# Nanobody variants against a Streptomyces DUF397 protein

A tryptophan stands out at this site on the Streptomyces DUF397 domain-containing protein, lying on a helix among nonpolar side chains from a second helix and a strand. All structures and binding outcomes here are computed predictions, and none has been measured.

Target sequence: MHTFHWQMSSYCGEGESCVHVAATARAIHITESADPSGAILTTTPGAFSTLVQALKGEREVTVGRPTGIEVVLGEDNTVRIRAAATPGTAVTTDRPRWDTFVRGVRAGEFDHFLART

Starting nanobody: EVQLVESGGGLVQPGGSLRLSCAASGFTVSDYTMGWFRQAPGQEREFVALIGVYFNYRDYEDSAKGRFTISRDNAKNTVYLQMNSLKPEDTGVYFCAATRSLFSLREGEAYWGQGTQVTVSS

Backbone model:
């Protein structure tokens, strides 16, 4: 994580582990700081833009096939964020941390990542 | 517990329209990604359309774009597939599916209905 400029939602409590997003020149990276696997999902700005628009829910978006990011809600309150091409590898978080990330997305906190497309 | 019941299939001429329904019980459709797949005899089940947990997210296979519309009626706990400009290659059994994945629908991770037959023929 020390080579990326990670951002988490302002709704995340200080000292809490949270979902983090970073950008590099042509990629978006997602991790969760309490995930014991240390997994980092690397994806495209286009796939991240599709995720953000779907999470905002403020406007109807009809898109092609989901292009890179899947989010699976487990019955045990886990949330797995994974690349569609490698579903066996996932960033693991939980429902409260996922909900905090969604709240941040809806507040526009991650919109500057979309300008990279 | 979880049950999906499709209806609305039938025989229709090319260029015609059908509206498929998927009535759900045992869960709330707005909490699930819902979708439609179809299977022609001797072929694999193929993706047709999905509607995500967040109401404004939809996806379609390429040949369905512009012809099919997926929608949800939360009051009736029902998902619809409006099929317009039907072609003979749309013939098959149409299955409703539900999953807890937010934006995707994998065949092995879904609950399935029993299917409804759609036949597009002269």
């Amino acid at each position: 994580m020390h080579t990326f400029h990670w951002q988490m939602s302002s709704y995340c409590g200080e000292g809490e582990s949270c979902v983090h997003v970073a950008a590099t020149a042509r990629a978006i990276h997602i991790t969760e700081s309490a995930d014991p696997s240390g997994a980092i999902l690397t994806t495209t700005p286009g796939a991240f833009s599709t995720l953000v628009q779907a999470l905002k829910g403020e406007r109807e978006v009809t898109v092609g096939r989901p292009t890179g990011i899947e989010v699976v809600l487990g019955e045990d309150n886990t949330v797995r964020i994974r690349a569609a091409a490698t579903p066996g590898t996932a960033v693991t978080t939980d429902r409260p941390r996922w909900d905090t990330f969604v709240r941040g997305v809806r507040a526009g906190e991650f919109d500057h990542f979309l300008a990279r497309t | 517990e979880v049950q999906l019941v499709e209806s609305g299939g039938g025989l229709v001429q090319p260029g015609g329209s059908l509206r498929l329904s998927c009535a759900a019980s045992g869960f709330t459709v707005s909490d699930y990604t819902m979708g439609w797949f179809r299977q022609a005899p001797g072929q694999e089940r193929e993706f047709v359309a999905l509607i995500g947990v967040y109401f404004n997210y939809r996806d379609y296979e390429d040949s369905a774009k512009g012809r099919f519309t997926i929608s949800r009626d939360n009051a009736k706990n029902t998902v619809y597939l409006q099929m317009n400009s039907l072609k003979p290659e749309d013939t098959g059994v149409y299955f409703c599916a539900a999953t807890r994945s937010l934006f995707s629908l994998r065949e092995g991770e879904a609950y399935w209905g029993q299917g409804t037959q759609v036949t597009v023929s002269s």

Numbering is sequential along each chain, with no antibody scheme. The tryptophan, target W98, meets the binder's CDR3, which also pairs its backbone with target V71 and L73. The binder's CDR2 lies against target A54, L55 and the following loop. Each variant is made from, and compared with, the reference: the best design so far.

## 1. R58I

Binder R58, in CDR2, forms a backbone hydrogen bond with target V61. The mutation makes no appreciable difference to predicted complex formation, and the reference stays.

I58 has no steady partner, and the pose shifts: binder F47 gains target V63, while binder S104 leaves target E70. Such gains and losses may cancel.

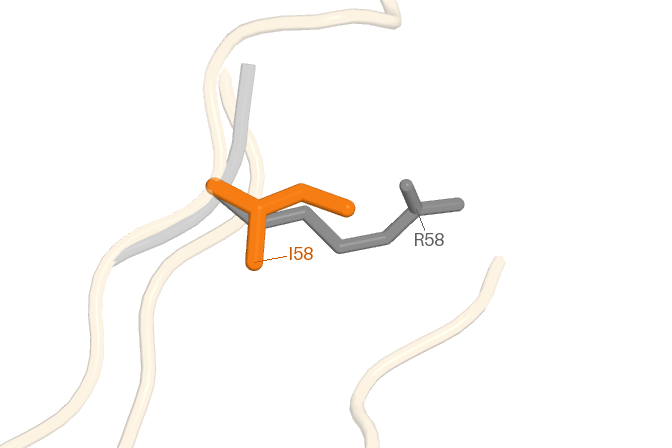
R58I, with the old binder overlaid on the new pose and no target residue near enough to draw; close-ups show old side chains in gray, new ones in orange and target residues in blue. Throughout, dashed lines are the polar contacts of just the one model drawn; the text follows the consensus of the predictions, so the two can differ.

## 2. Y54L+F103W+E109S

Binder Y54, in CDR2, rests against target A54 and L55. In CDR3, F103 covers target L51, A54, L55 and V71, and E109 forms a salt bridge with target R82. With these mutations, predicted binding weakens, and they are dropped.

No reliable pose emerges. Crowding by the tryptophan and loss of the salt bridge are both plausible, but no mutation can be singled out.

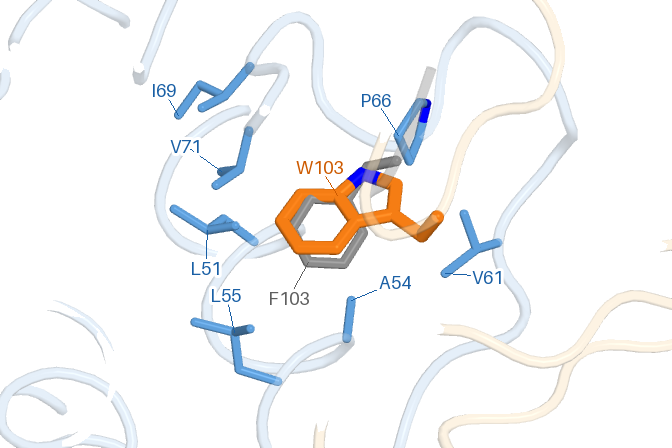
F103W among target L51, A54, L55 and V71.

## 3. Y54W+R58Y

Binder Y54 touches target A54 and L55, while binder R58 pairs with the backbone of target V61. Once both are replaced, the binder is expected to bind about as before, and the reference stands.

In a shifted pose, W54 lies against target R95 and W98, Y58 grazes target E60, and binder F55 reaches target L55. CDR2 seems to trade one set of contacts for a comparable one.

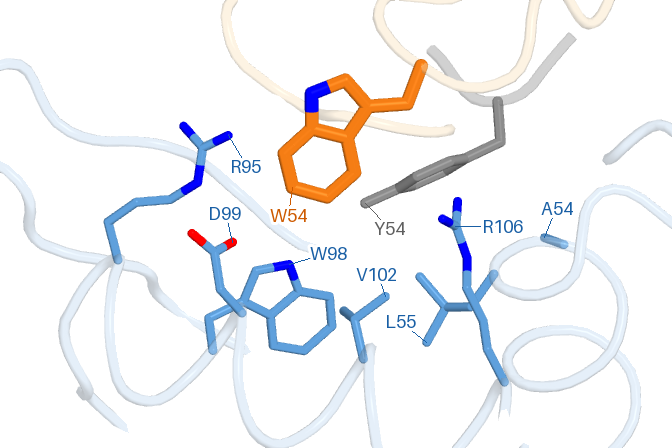
Y54W with target A54, L55, R95 and W98.

## 4. S104R

Binder S104, in CDR3, sits against target E70. The predicted consequence of S104R for complex formation is a loss, so serine stays.

Arginine could in principle pair with the glutamate, but the variant cannot be placed with confidence. Its length, or extra positive charge near target R82, may be unwelcome.

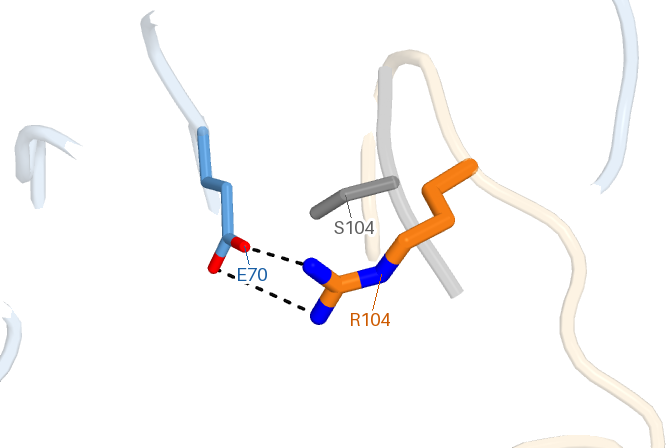
S104R beside target E70.

## 5. R100S

Binder R100, in CDR3, lies along target L73 and hydrogen-bonds to its backbone, close to the like charge of target R95. With R100S, modelled binding weakens, and arginine is retained.

The new contacts are uncertain. Serine removes a possible repulsion, but the long side chain's hold on target L73 probably matters more.

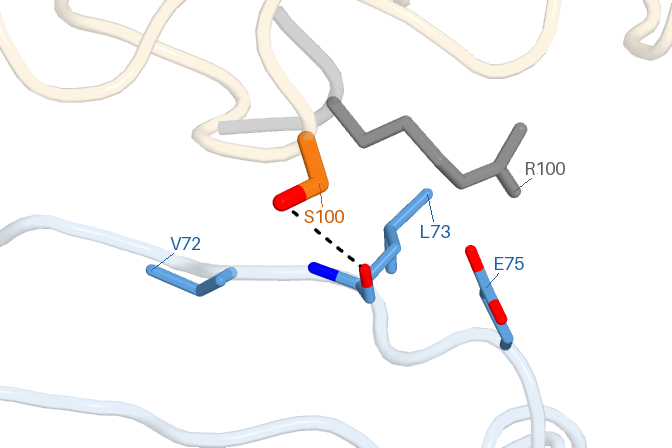
R100S near target V72, L73 and E75.

## 6. F103V

Binder F103 occupies the nonpolar patch of target L51, A54, L55 and V71. Once valine takes its place, the binder is predicted to bind more loosely, and the reference is kept.

There is no dependable pose to inspect. Valine is also hydrophobic, but is probably too short to span the patch from helix to strand.

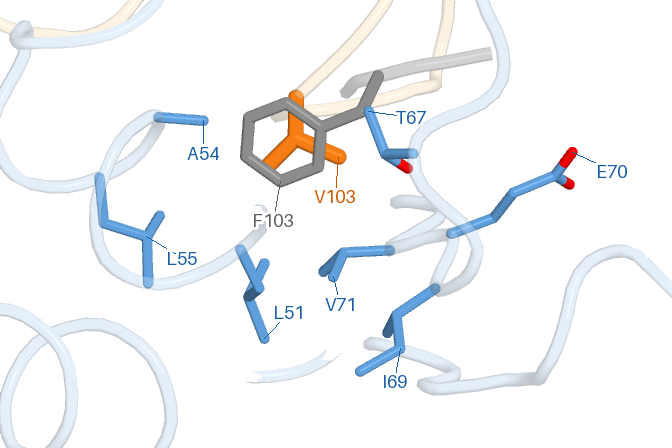
F103V with target L51, A54, L55 and V71.

## 7. L102I

Binder L102, in CDR3, pairs backbones with target V71 and nestles among target V71, L73 and W98. The computed effect of L102I is a loss of binding, so leucine remains.

The variant's placement is unresolved. Because the two side chains are isomers, shape is the likely issue: branching next to the backbone may spoil the fit.

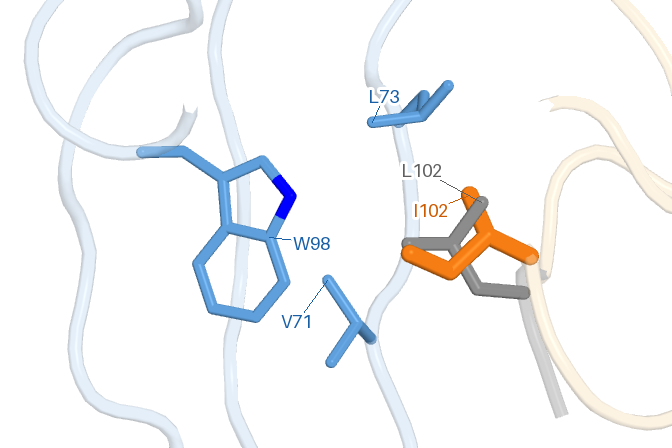
L102I among target V71, L73 and W98.

## 8. F55Y

Binder F55, in CDR2, has no consistent contact with the target. With F55Y, predicted binding improves, and this variant becomes the reference.

Y55 finds no steady partner either, and binder N56 stops resting on target R59. The contacts do not explain the gain.

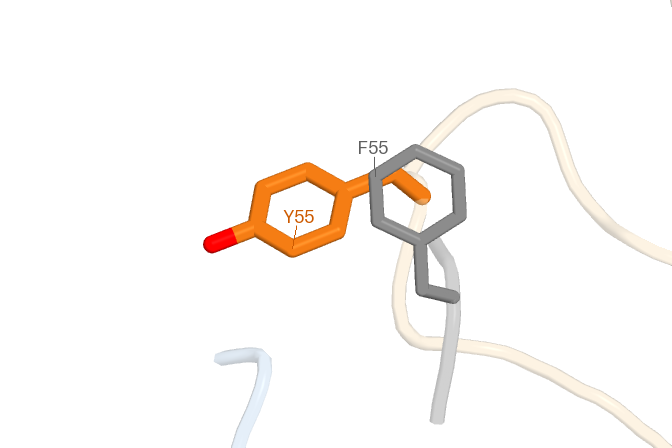
F55Y, with no target residue close enough to draw.

## 9. N56P+R58I+E109K

In the new reference, binder N56 of CDR2 touches target G57 and hydrogen-bonds to its backbone. Binder R58 skims target E60, V61 and T62, and binder E109 pairs with target R82. Once all three are changed, the binder is expected to bind far more loosely, and the set is rejected.

No trustworthy pose results. Proline removes hydrogen-bond donors and constrains the loop, while lysine would face a like charge. Either could contribute.

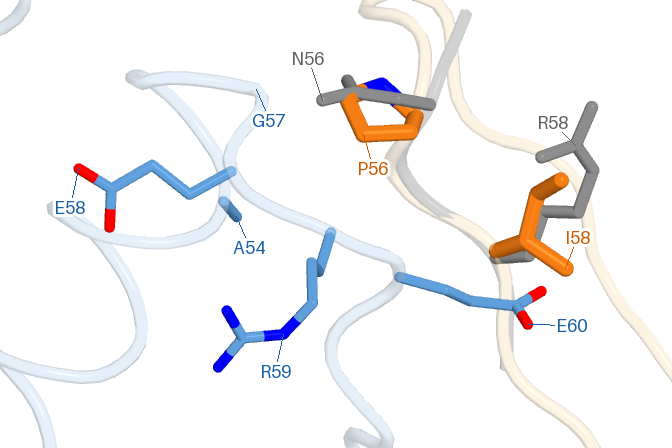
N56P+R58I overlaid on the earlier design's pose, near target G57, E58, R59 and E60.

## 10. D31P+L102M

Binder D31, in CDR1, only brushes target L73, whereas binder L102 is seated against target V71, L73 and W98. The predicted consequence for complex formation is a large loss, and neither mutation is kept.

The binding geometry is uncertain. Flexible methionine may fit poorly where isoleucine also fell short, though proline could equally distort CDR1.

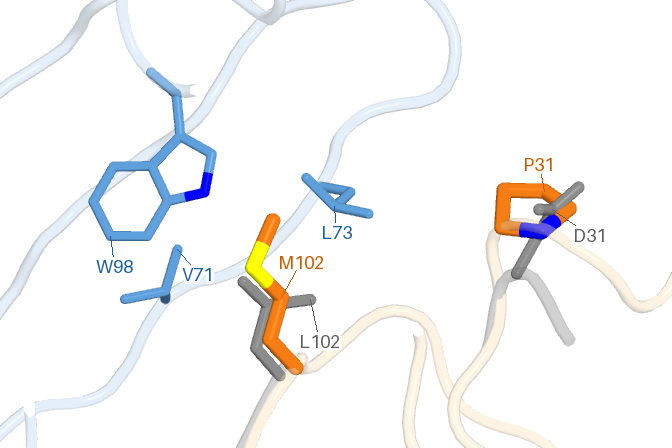
D31P+L102M with target V71, L73 and W98.

## 11. E107S

Binder E107, in CDR3, makes no lasting target contact. With E107S, computed binding weakens sharply, so glutamate stays.

The variant has no reliable pose, and direct contacts offer no explanation. The glutamate might support the shape or charge balance of its loop.

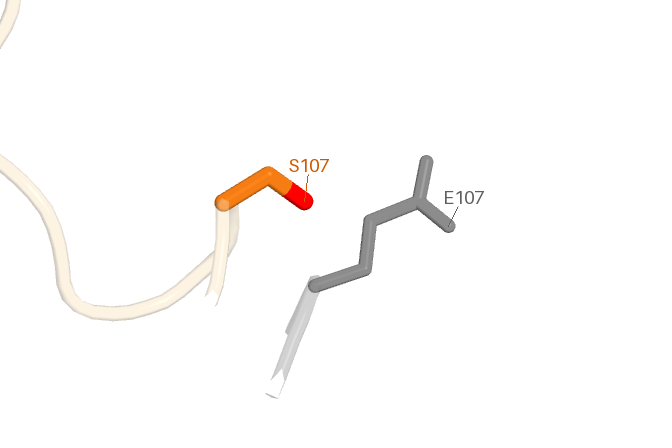
E107S, with no target residue within drawing range.

## 12. R58G+Y111P

Binder R58 lightly touches target E60, V61 and T62, and binder Y111, in CDR3, grazes target E75. Once both mutations are made, the binder is predicted to hold the target more loosely, and the reference is unchanged.

Neither new residue keeps a steady contact, and the pose moves. Binder D31 gains a salt bridge to target R95, but binder R106 leaves target A84 and P87, and binder E109 loses target R82. Loosening this end of CDR3 may outweigh the gains.

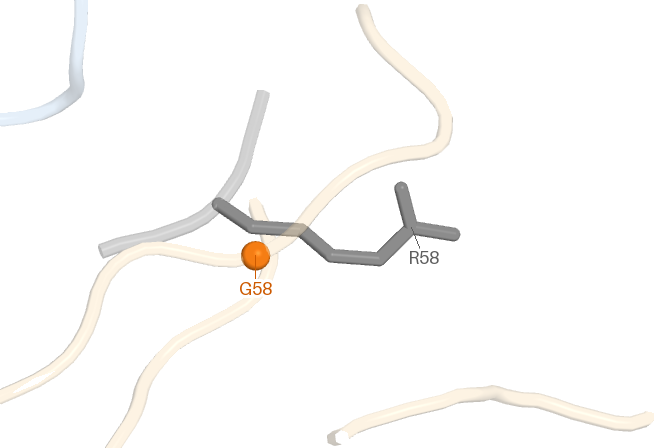
R58G, with the old binder overlaid on the new pose and no target residue near enough to show.

## 13. R58H+F103I

Binder R58 skims the target loop from E60 to T62, and binder F103 covers target L51, A54, L55 and V71. The modelled effect of the pair is a large loss of binding, and both are discarded.

No convincing pose is found. The result echoes F103V, suggesting that a smaller branched side chain cannot replace the ring, although histidine may share the blame.

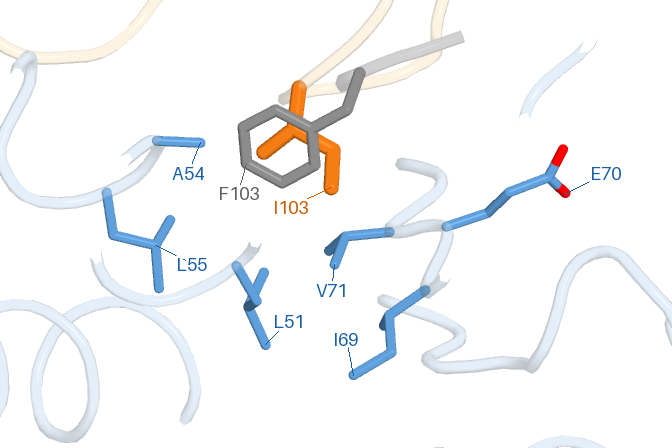
F103I beside target L51, A54, L55 and V71.

## 14. V53F+Y55F+R58I

In the binder's CDR2, V53 and Y55 lack steady target contacts, and R58 only brushes target E60 to T62. With these three mutations, predicted binding improves, and the variant becomes the reference.

The pose shifts: F53 meets target L73, F55 meets target L55, and I58 has no regular partner. Binder Y54 moves from target L55 and V102 to target R95 and hydrogen-bonds to target D99. Added nonpolar burial by F53 is a plausible reason, especially as tyrosine at 55 was favored earlier and R58I alone was neutral, but no variant isolates it.

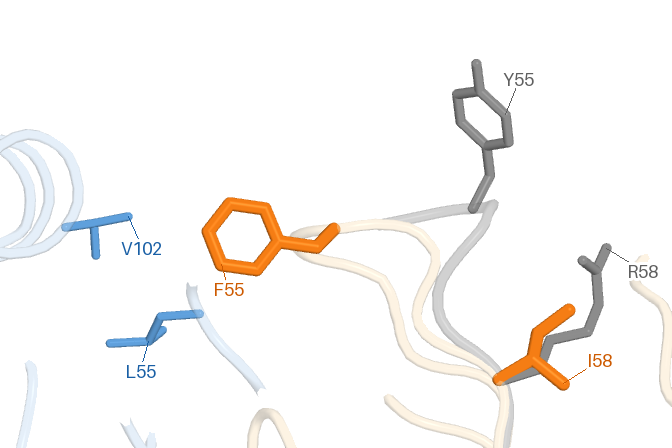
Y55F+R58I with target L55 and V102, the old binder overlaid on the new pose.

## 15. Y54L+F55Y

Binder Y54 now lies against target L73, R95 and W98, hydrogen-bonding to W98 and D99. Binder F55 touches target L55. Once Y54L+F55Y is in place, the binder is expected to bind far more tightly, making this the reference.

L54 just reaches target L73 and R95. Y55 settles against target L55 and V102 and takes over the hydrogen bond to target W98, while binder Y57 gains target A54. The smaller leucine may let Y55 combine ring packing with a polar bond, but the two mutations' contributions are not separated here.

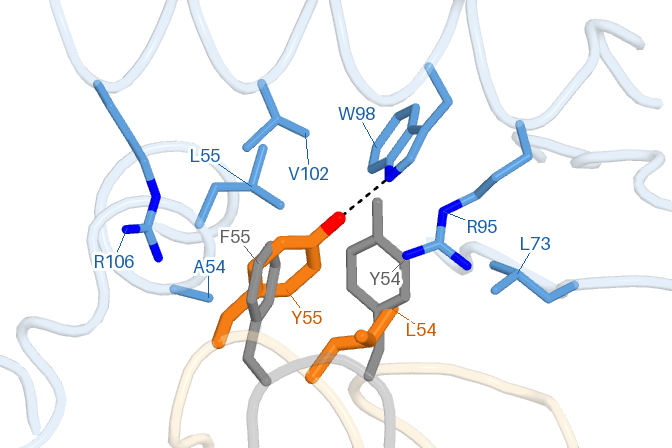
Y54L+F55Y among target L55, L73, R95, W98 and V102.

## 16. Y57W+R106M

Binder Y57, in CDR2, rests on target A54. Binder R106, in CDR3, forms a salt bridge with target E70, hydrogen-bonds to the backbone of target A84 and touches target P87, close to positively charged target R82. The predicted consequence for complex formation is a large loss, and the reference holds.

W57 only grazes target A54 and G64. M106 lies against target E70 and R82 but cannot reproduce the polar bonds. Both the missing charge pair and the poorer ring contact may contribute.

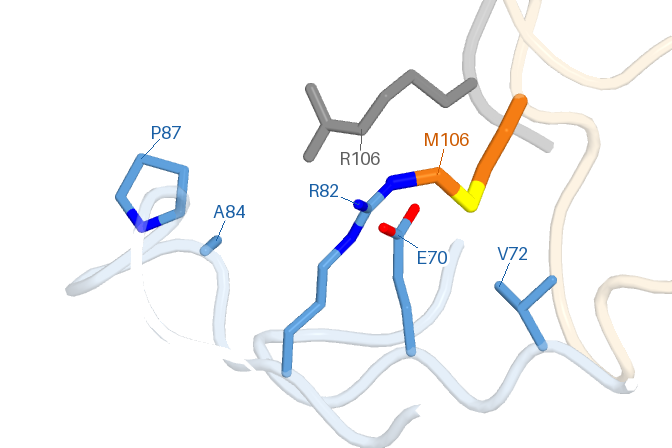
R106M near target E70, R82, A84 and P87.

## 17. Y55F+E107R

Binder Y55 contacts target L55 and V102 and hydrogen-bonds to target W98, while binder E107 has no steady target partner. With Y55F+E107R, modelled binding weakens greatly, and neither is carried forward.

F55 keeps the packing but loses the hydrogen bond, and R107 makes no consistent contact. The hydroxyl may matter, yet E107S alone also caused a large predicted loss, so replacing the glutamate could account for much of this one.

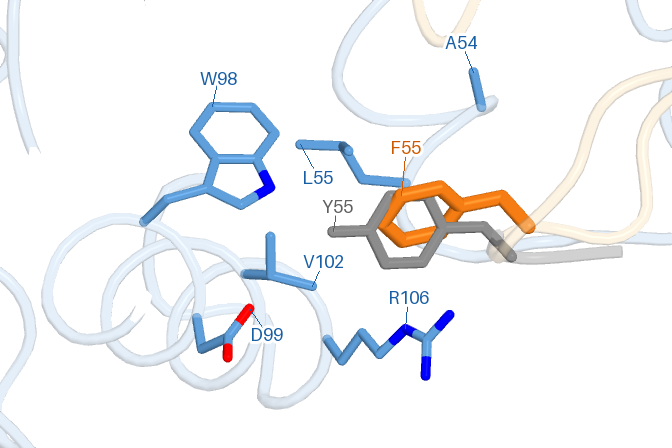
Y55F with target L55, W98 and V102.

## The best design and what the target favors

Variant 15 is the best overall, with far better predicted binding than the start and a confidently modelled interface. Its net changes are V53F+Y54L+F55Y+R58I, all in CDR2.

Final sequence: EVQLVESGGGLVQPGGSLRLSCAASGFTVSDYTMGWFRQAPGQEREFVALIGFLYNYIDYEDSAKGRFTISRDNAKNTVYLQMNSLKPEDTGVYFCAATRSLFSLREGEAYWGQGTQVTVSS

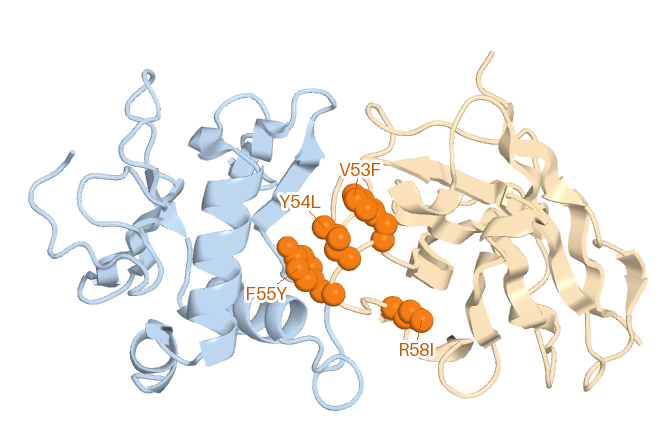
The final complex, with the target pale blue, the binder pale orange and side chains that differ from the start as orange spheres.

The predictions favor a CDR3 that pairs its backbone with the target strand at V71 and L73. Along it, the binder does best with a long arginine at 100, leucine at 102 against target W98, and phenylalanine at 103 over target L51, A54 and L55. Complementary charges flank this core: binder R106 with target E70, binder E109 with target R82 and, from CDR2, binder D59 with target R65. None of these pairs was tested alone.

In CDR2, the favored combination is phenylalanine at 53 on target L73, leucine at 54, tyrosine at 55 reaching target L55, V102 and W98, and tyrosine at 57 on target A54. Binder position 58 appears more tolerant.

On the binder, the predictions argue against serine at 100, beta-branched residues at 102 or 103, and arginine at 104. They also favor leaving the CDR3 salt bridges intact and keeping glutamate at 107, even though it has no steady contact with the target.